Editing a nanobody against a LysR family regulator

The target was a LysR family transcriptional regulator from Bacillaceae, possibly a single domain of it: MNYERLKTFIAVAEKNSFSEAAKILYVTQPTITSQIKSLEEELNTKLFERTTKKVEMTQSAKILLKYAREIVQMNDSARKEITDMESTTYGDLGMGCSLTIGEYILP

The starting nanobody, numbered sequentially along its chain, was: QVQLQESGGGLVQAGGSLKLSCTASGLTYRISYMGWFRQIARKKREFVASISWIVGGTNYLDSVKGRFIISRDDAKNTLYLQMNSLKPEDTAVYYCAAMLDFDNPEEEESYDYWGQGTQVTVSS

Predicted starting complex, target first:
Amino acid sequence: MNYERLKTFIAVAEKNSFSEAAKILYVTQPTITSQIKSLEEELNTKLFERTTKKVEMTQSAKILLKYAREIVQMNDSARKEITDMESTTYGDLGMGCSLTIGEYILP
Amino acid sequence: QVQLQESGGGLVQAGGSLKLSCTASGLTYRISYMGWFRQIARKKREFVASISWIVGGTNYLDSVKGRFIISRDDAKNTLYLQMNSLKPEDTAVYYCAAMLDFDNPEEEESYDYWGQGTQVTVSS
Repeated sequence: MNYERLKTFIAVAEKNSFSEAAKILYVTQPTITSQIKSLEEELNTKLFERTTKKVEMTQSAKILLKYAREIVQMNDSARKEITDMESTTYGDLGMGCSLTIGEYILP
Repeated sequence: QVQLQESGGGLVQAGGSLKLSCTASGLTYRISYMGWFRQIARKKREFVASISWIVGGTNYLDSVKGRFIISRDDAKNTLYLQMNSLKPEDTAVYYCAAMLDFDNPEEEESYDYWGQGTQVTVSS
């Protein structure tokens, strides 16, 4: 399962809204729809049901949400551990530099 | 186990600003959501704001929307609450909270770990 599709799925699931997910992820709503459709095709199941008023998770989506969060969290933790190791190695060279990032790296 | 440590509380005049911080330590890779709650006297803790630790989506109590800004720093495992245009009714003990398994991010019962609280007092 593709990391970006899982993040899209999580954003839709947490807000029960394709438009809110688009805002959170800084993409268009058609992009969100396409990524969810691709994930549904990969899994051969529906993840969301749309009524005229609501987006609701299917039972498959409720199962997926737990695992999708763990997959994304583990990916992000691996990246952070690598980044932290390189920062420690740089600081250990005794250059007097520490990467205190006062600027956020936006997800 | 996750440990949470709040800081940044204090006394401020109405209309002023404060920035609260909450540093998470321990098994933090399991955190799905973090949030701020506040408590006046012995009342039930009131939801203030929350943020998804995975995708960054936010939620706010209606009365603080536009005045308070929740944010995070992944490198420091730190949650922030920027509180602007403070009012006397914002006076409370503010608690940081962390959720492991996703549930309703506005409900106190959804959060598994809590800090000790930091006092915010807004004088008129």

Every structure and binding outcome here was predicted by computer, and none was measured.

1. G57T made the nanobody far less likely to bind, by the model. Gly57 in CDR2 had only grazed the target's Ile24, and with threonine there, no reliable pose emerged. The loop may have needed glycine's small size or backbone freedom. The starting design remained the parent, the design on which the next edit was made.

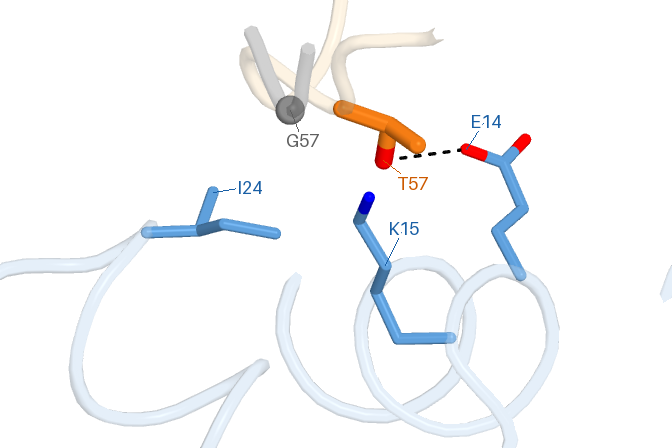
G57T near the target's Glu14, Lys15 and Ile24, with the old side chain gray, the new one orange and target residues blue. In every panel, a dashed line is a polar contact in that particular model; the description keeps to bonds found in a majority of the models.

2. With I31L+S32Q+F102Y, predicted binding became far more likely. In CDR1, Leu31 kept the backbone hydrogen bond to the target's Gln73. Ser32 had bonded to and rested against the target's Arg69, whereas the longer Gln32 bonded to both Arg69 and Gln73. Tyr102 in CDR3 lay against the target's Glu14, Leu65 and Arg69, as phenylalanine had. Elsewhere, the binder's Tyr33 gained a hydrogen bond to Glu14, and its Ile54 left Arg69. No edit could be credited alone, and all three entered the new parent.

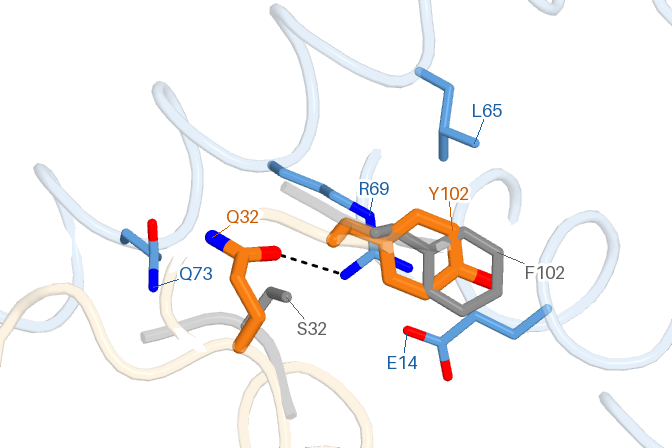
F102Y and S32Q with the target's Glu14, Leu65, Arg69 and Gln73.

3. Y33V lowered the modelled chance of binding. Tyr33 in CDR1 had leaned on the target's Glu14 and hydrogen-bonded to it, but valine, probably too short, made no lasting contact. The binder's Tyr102 also lost the target's Leu65. Tyrosine stayed.

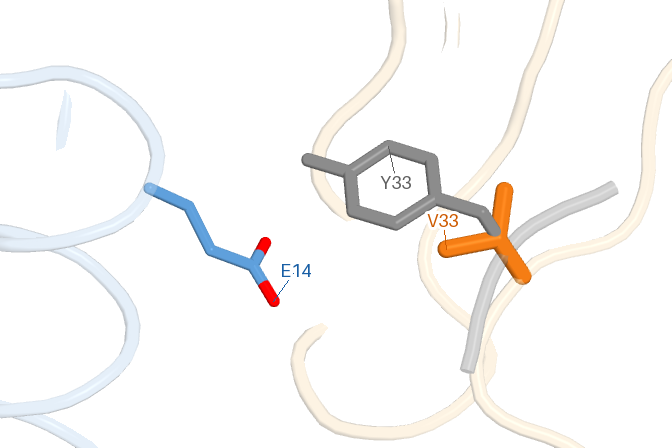
Y33V beside the target's Glu14.

4. The Y29W+Y33K+G57L variant was far less likely to bind, by the model, and was dropped. In the parent, Tyr29 of CDR1 had brushed the target's Gln73 and Ser77, while Tyr33 held the target's Glu14. Lysine might have paired with that glutamate, but no dependable pose formed. Losing the binder's Gly57 could have been enough.

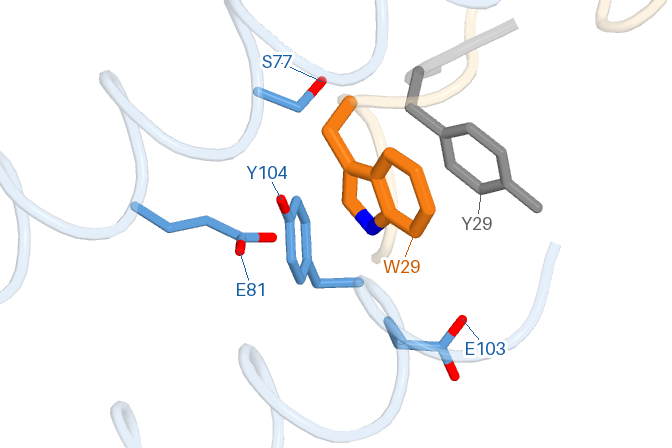
Y29W with the target's Ser77, Glu81, Glu103 and Tyr104.

5. For Y29F+S52G+G57H, the predicted odds of binding fell steeply. The edits removed the hydroxyl of the binder's Tyr29, took away the CDR2 serine that bonded to the target's Glu14, and put a ring at position 57. Without a trustworthy pose, the blame could not be divided. The parent stood.

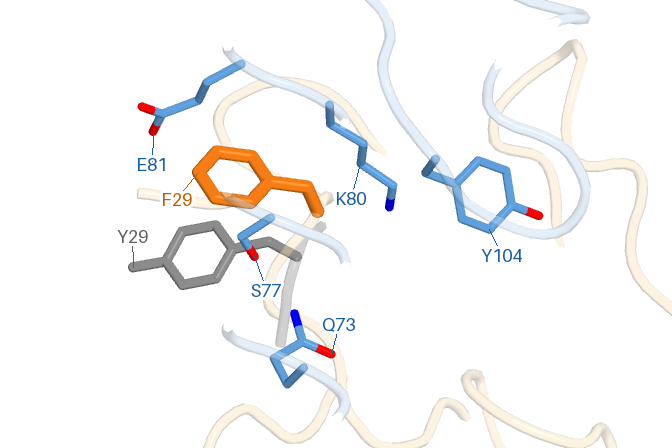
Y29F with the target's Gln73, Ser77, Lys80, Glu81 and Tyr104.

6. Y102K left the nanobody less likely to bind in the model. The CDR3 tyrosine had covered the target's Glu14, Leu65 and Arg69, whereas lysine hardly reached the like-charged Arg69. The binder's Gln32 and Ile54 settled against that arginine and its Asp103 formed a salt bridge with it, but Gln32 lost the target's Gln73. The gains apparently could not replace the ring, and the edit was discarded.

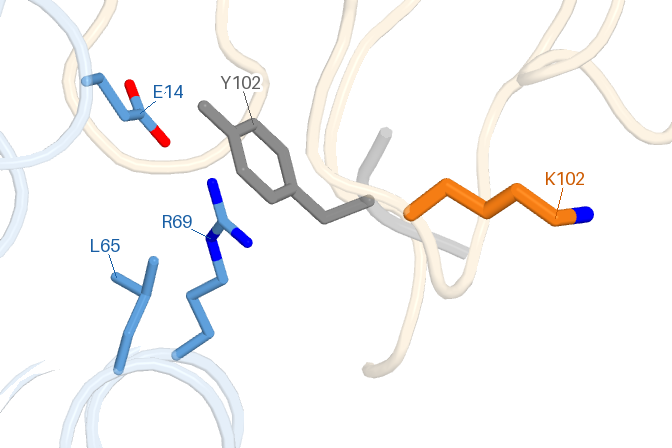
Y102K with the target's Glu14, Leu65 and Arg69.

7. I54F+V55Y+T58Y, all in CDR2, made binding far less likely by the model. Ile54 had nestled against the target's Ile10, Val72 and Gln73, and Val55 against its Lys7, Ile10, Ala11 and Ile24. Thr58 had bonded through its backbone to the target's Lys15. Three aromatic rings may have overfilled this close fit, since no reliable pose remained. None was kept.

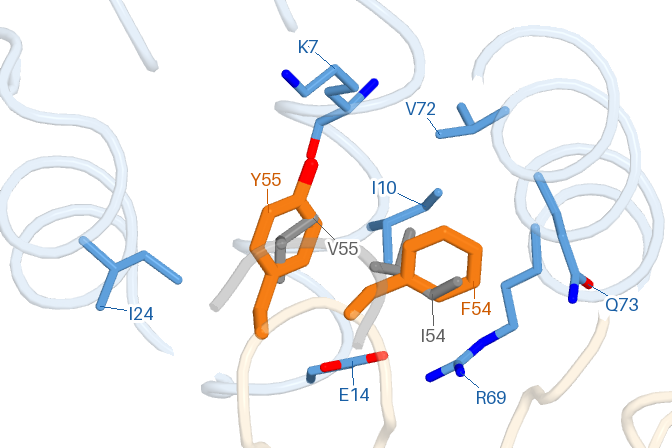
V55Y and I54F with the target's Lys7, Ile10, Glu14, Ile24, Arg69, Val72 and Gln73.

8. The model rated Y29F+Y33K+G57S far less likely to bind and could not place it with confidence. Even a small serine at the binder's position 57 came with this result, although the ring at 33, which had lain on the target's Glu14, was gone too. The parent was unchanged.

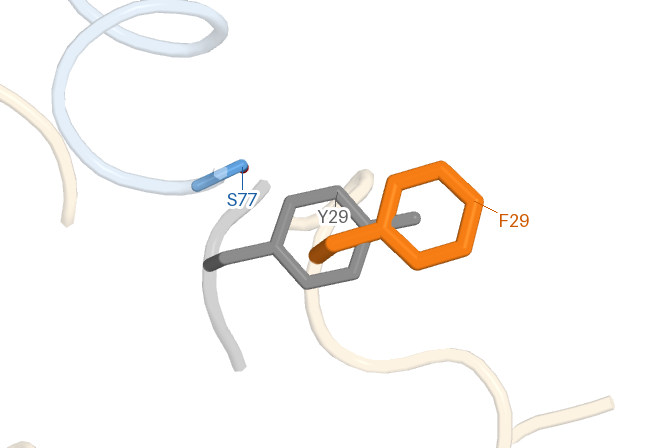
Y29F beside the target's Ser77.

9. Y33H+N59D+Y102F sharply reduced the predicted likelihood of binding. In CDR2, Asp59 turned asparagine's hydrogen bond with the target's Lys15 into a salt bridge, and the binder's Gln32 came to rest on the target's Arg69. However, His33 scarcely met the target's Glu14, and Phe102 kept Glu14 and Arg69 but lost Leu65. The lost packing may have outweighed the charge pair, and the set was rejected.

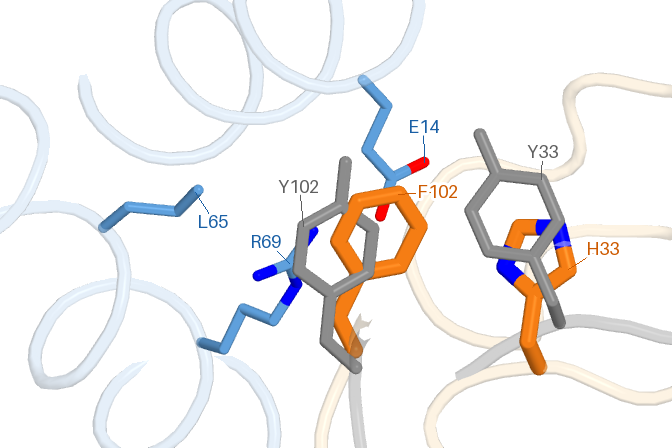
Y102F and Y33H with the target's Glu14, Leu65 and Arg69.

10. With Q32M+G57D+N59D, binding was far less likely by the model, and no credible pose appeared. Methionine lacked the amide with which the binder's Gln32 had bonded to the target's Arg69 and Gln73. CDR2 also lost Gly57 and gained two negative charges, so the cause stayed unresolved. The parent was retained.

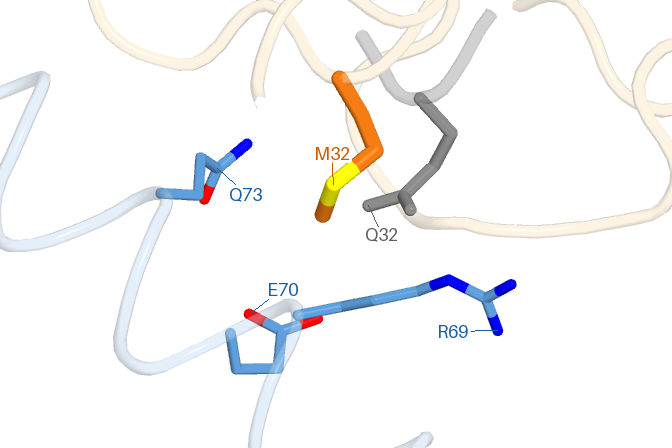
Q32M with the target's Arg69, Glu70 and Gln73.

11. G56Q+T58N+Y102W was predicted to be far less likely to bind and was set aside. Gly56 in CDR2 had skimmed the target's Ile24, close to the bond between the binder's Thr58 and the target's Lys15. Glutamine may have strained the loop, or tryptophan may have crowded the CDR3 site, but there was no reliable pose to say.

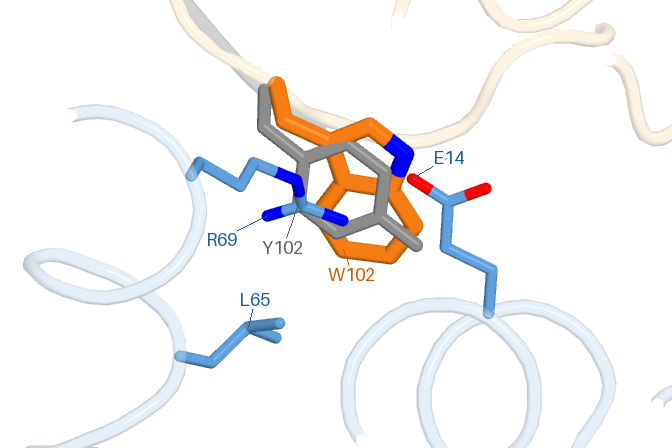
Y102W with the target's Glu14, Leu65 and Arg69.

12. Y102L made binding less likely, by the model. Leucine in CDR3 still met the target's Leu65 and Arg69 but no longer its Glu14. Hydrophobicity alone seemed insufficient, with a broad ring better able to span the patch. Tyr102 stayed.

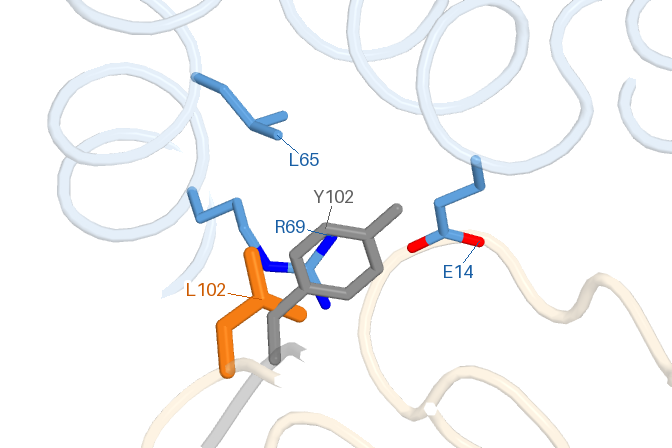
Y102L with the target's Glu14, Leu65 and Arg69.

13. After T58V, the nanobody was about as likely to bind as before, by the model. This CDR2 residue bonded to the target's Lys15 through its backbone, which valine did equally well, so threonine's hydroxyl seemed dispensable. The parent kept Thr58.

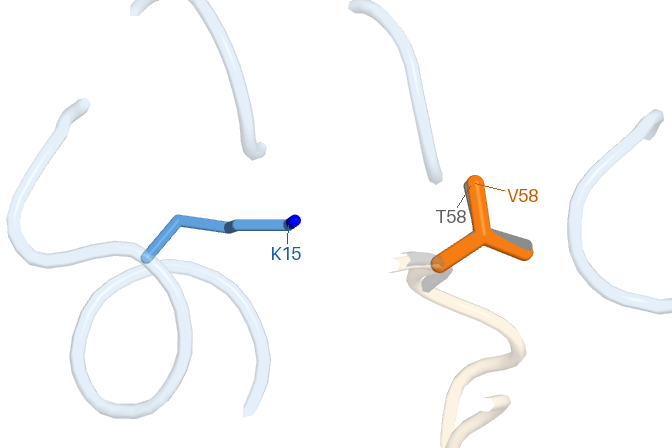
T58V near the target's Lys15, with the old binder laid onto the new pose.

14. N59W raised the modelled chance of binding. Asparagine in CDR2 had hydrogen-bonded to the target's Lys15, whereas tryptophan lay against both Glu14 and Lys15. Charged residues have carbon stems, and covering those may have been worth more than an exposed hydrogen bond. The binder's Ile54 regained the target's Arg69, while its Tyr102 left Glu14. This variant became the parent.

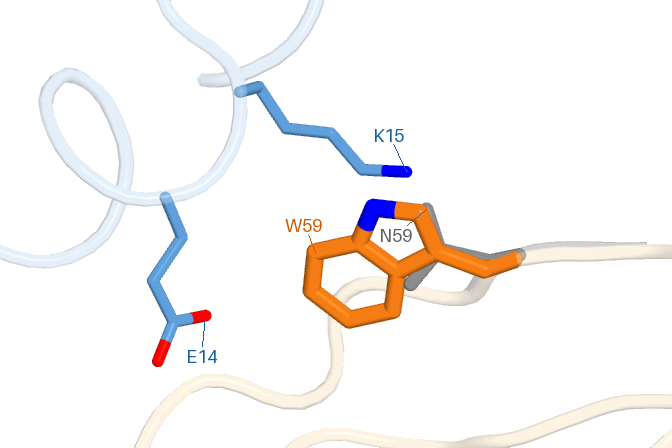
N59W with the target's Glu14 and Lys15.

15. W59R was far less likely to bind, by the model. Arginine gave up the ring's contacts with the target's Glu14 and Lys15 for a hydrogen bond to the Glu14 backbone. Its positive charge near Lys15 may have added to the cost. Trp59 was kept.

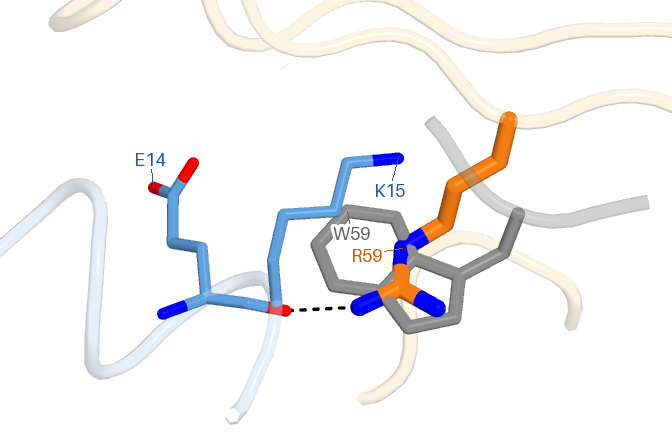
W59R with the target's Glu14 and Lys15.

16. S52N lowered the predicted odds of binding. Asparagine preserved this CDR2 position's hydrogen bond to the target's Glu14, but its extra bulk seemed to disturb CDR1. There, Leu31 lost its bond to the target's Gln73, Gln32 its bond to Arg69, and Tyr33 its packing on Glu14. New contacts, from the binder's Tyr29 to Ser77 and Lys80 and from Gln32 to Gln73, did not compensate. Serine remained.

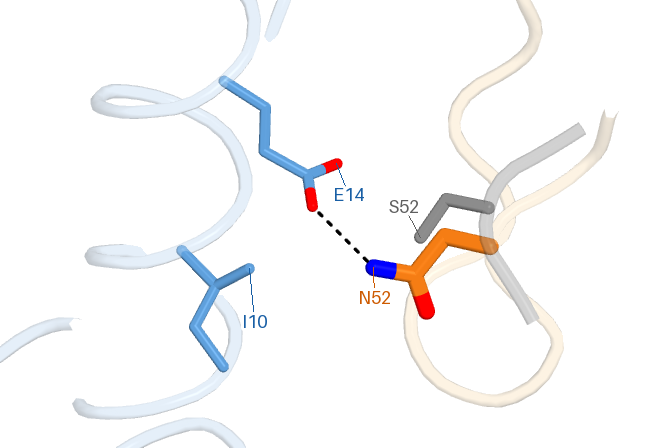
S52N with the target's Ile10 and Glu14.

17. L31I, a return to the starting residue, made predicted binding far less likely. The backbone bond from this CDR1 position to the target's Gln73 survived, but the neighboring Gln32 lost its own bond to Gln73. Isoleucine branches closer to the backbone and may have altered the loop, though the contacts hardly explained so large a drop. Leucine stayed.

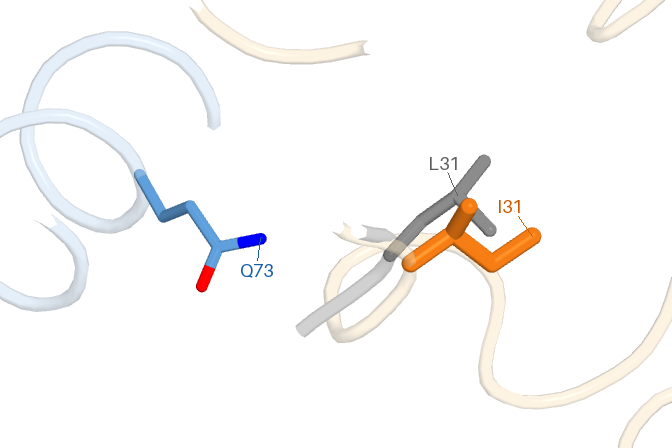
L31I beside the target's Gln73.

18. With Y33F, the nanobody was more likely to bind, by the model. Phenylalanine in CDR1 still rested on the target's Glu14 but gave up the hydrogen bond. The binder's Tyr102 returned to Glu14, and its Ile54 left the target's Arg69. Together with the valine result, this suggested that the ring mattered more than the hydroxyl. The edit joined the parent.

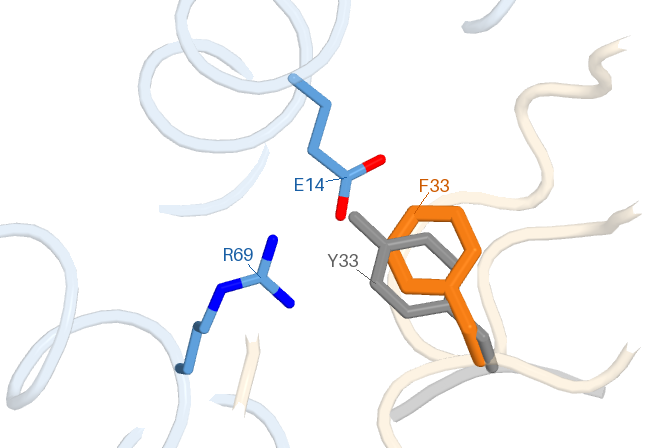
Y33F with the target's Glu14 and Arg69.

19. S52N, now on the Phe33 parent, made binding far less likely in the model. The bond to the target's Glu14 again survived, but the pose shifted. The binder's Gln32 lost both Arg69 and Gln73 on the target, and its Ile54 lost Ile10, while its Arg30 gained a backbone bond to Gln73. The site again seemed too tight for asparagine, and Ser52 stayed.

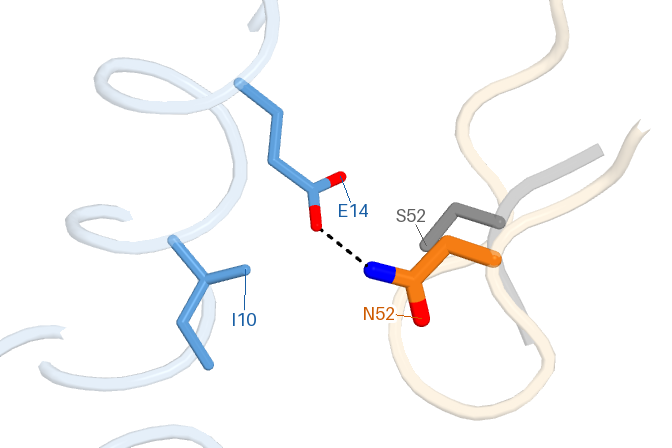
S52N on the Phe33 parent, with the target's Ile10 and Glu14.

The best design was variant 18, carrying I31L+S32Q+Y33F+N59W+F102Y. It had a confidently predicted interface and was far more likely to bind than the start, by the model. Its sequence was: QVQLQESGGGLVQAGGSLKLSCTASGLTYRLQFMGWFRQIARKKREFVASISWIVGGTWYLDSVKGRFIISRDDAKNTLYLQMNSLKPEDTAVYYCAAMLDYDNPEEEESYDYWGQGTQVTVSS

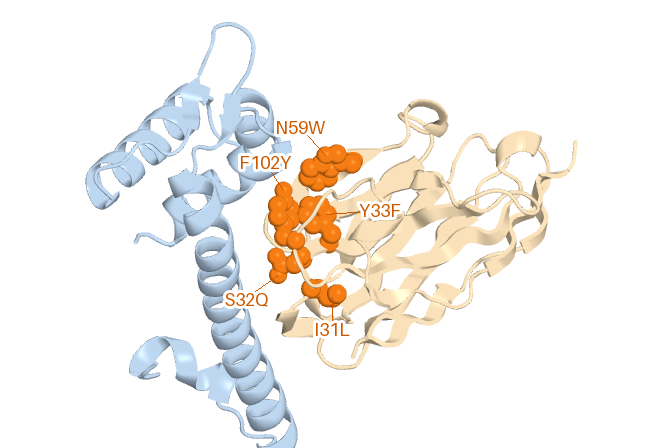
The final complex, with the target pale blue, the binder pale orange and side chains that differ from the start as orange spheres.

On this helical surface, the predictions favored aromatic rings laid against the target's long side chains: Phe33 on Glu14, Trp59 on Glu14 and Lys15, and Tyr102 across Glu14, Leu65 and Arg69. The binder's compact, hydrophobic Ile54 and Val55 covered the patch around the target's Ile10, though neither was tested alone. The favored polar contacts ran from the binder's small Ser52 to Glu14 and from its Gln32 to Arg69 and Gln73. Backbone bonds tied binder positions 29 and 31 to Gln73, and 58 to Lys15. Leucine was strongly preferred to isoleucine at 31, while 58 accepted threonine or valine.

The predictions argued against replacing Gly57, enlarging Ser52, or trading the binder's rings for aliphatic or positively charged side chains. Added bulk at binder positions 54 to 56 also looked risky, although it was tried only alongside other edits.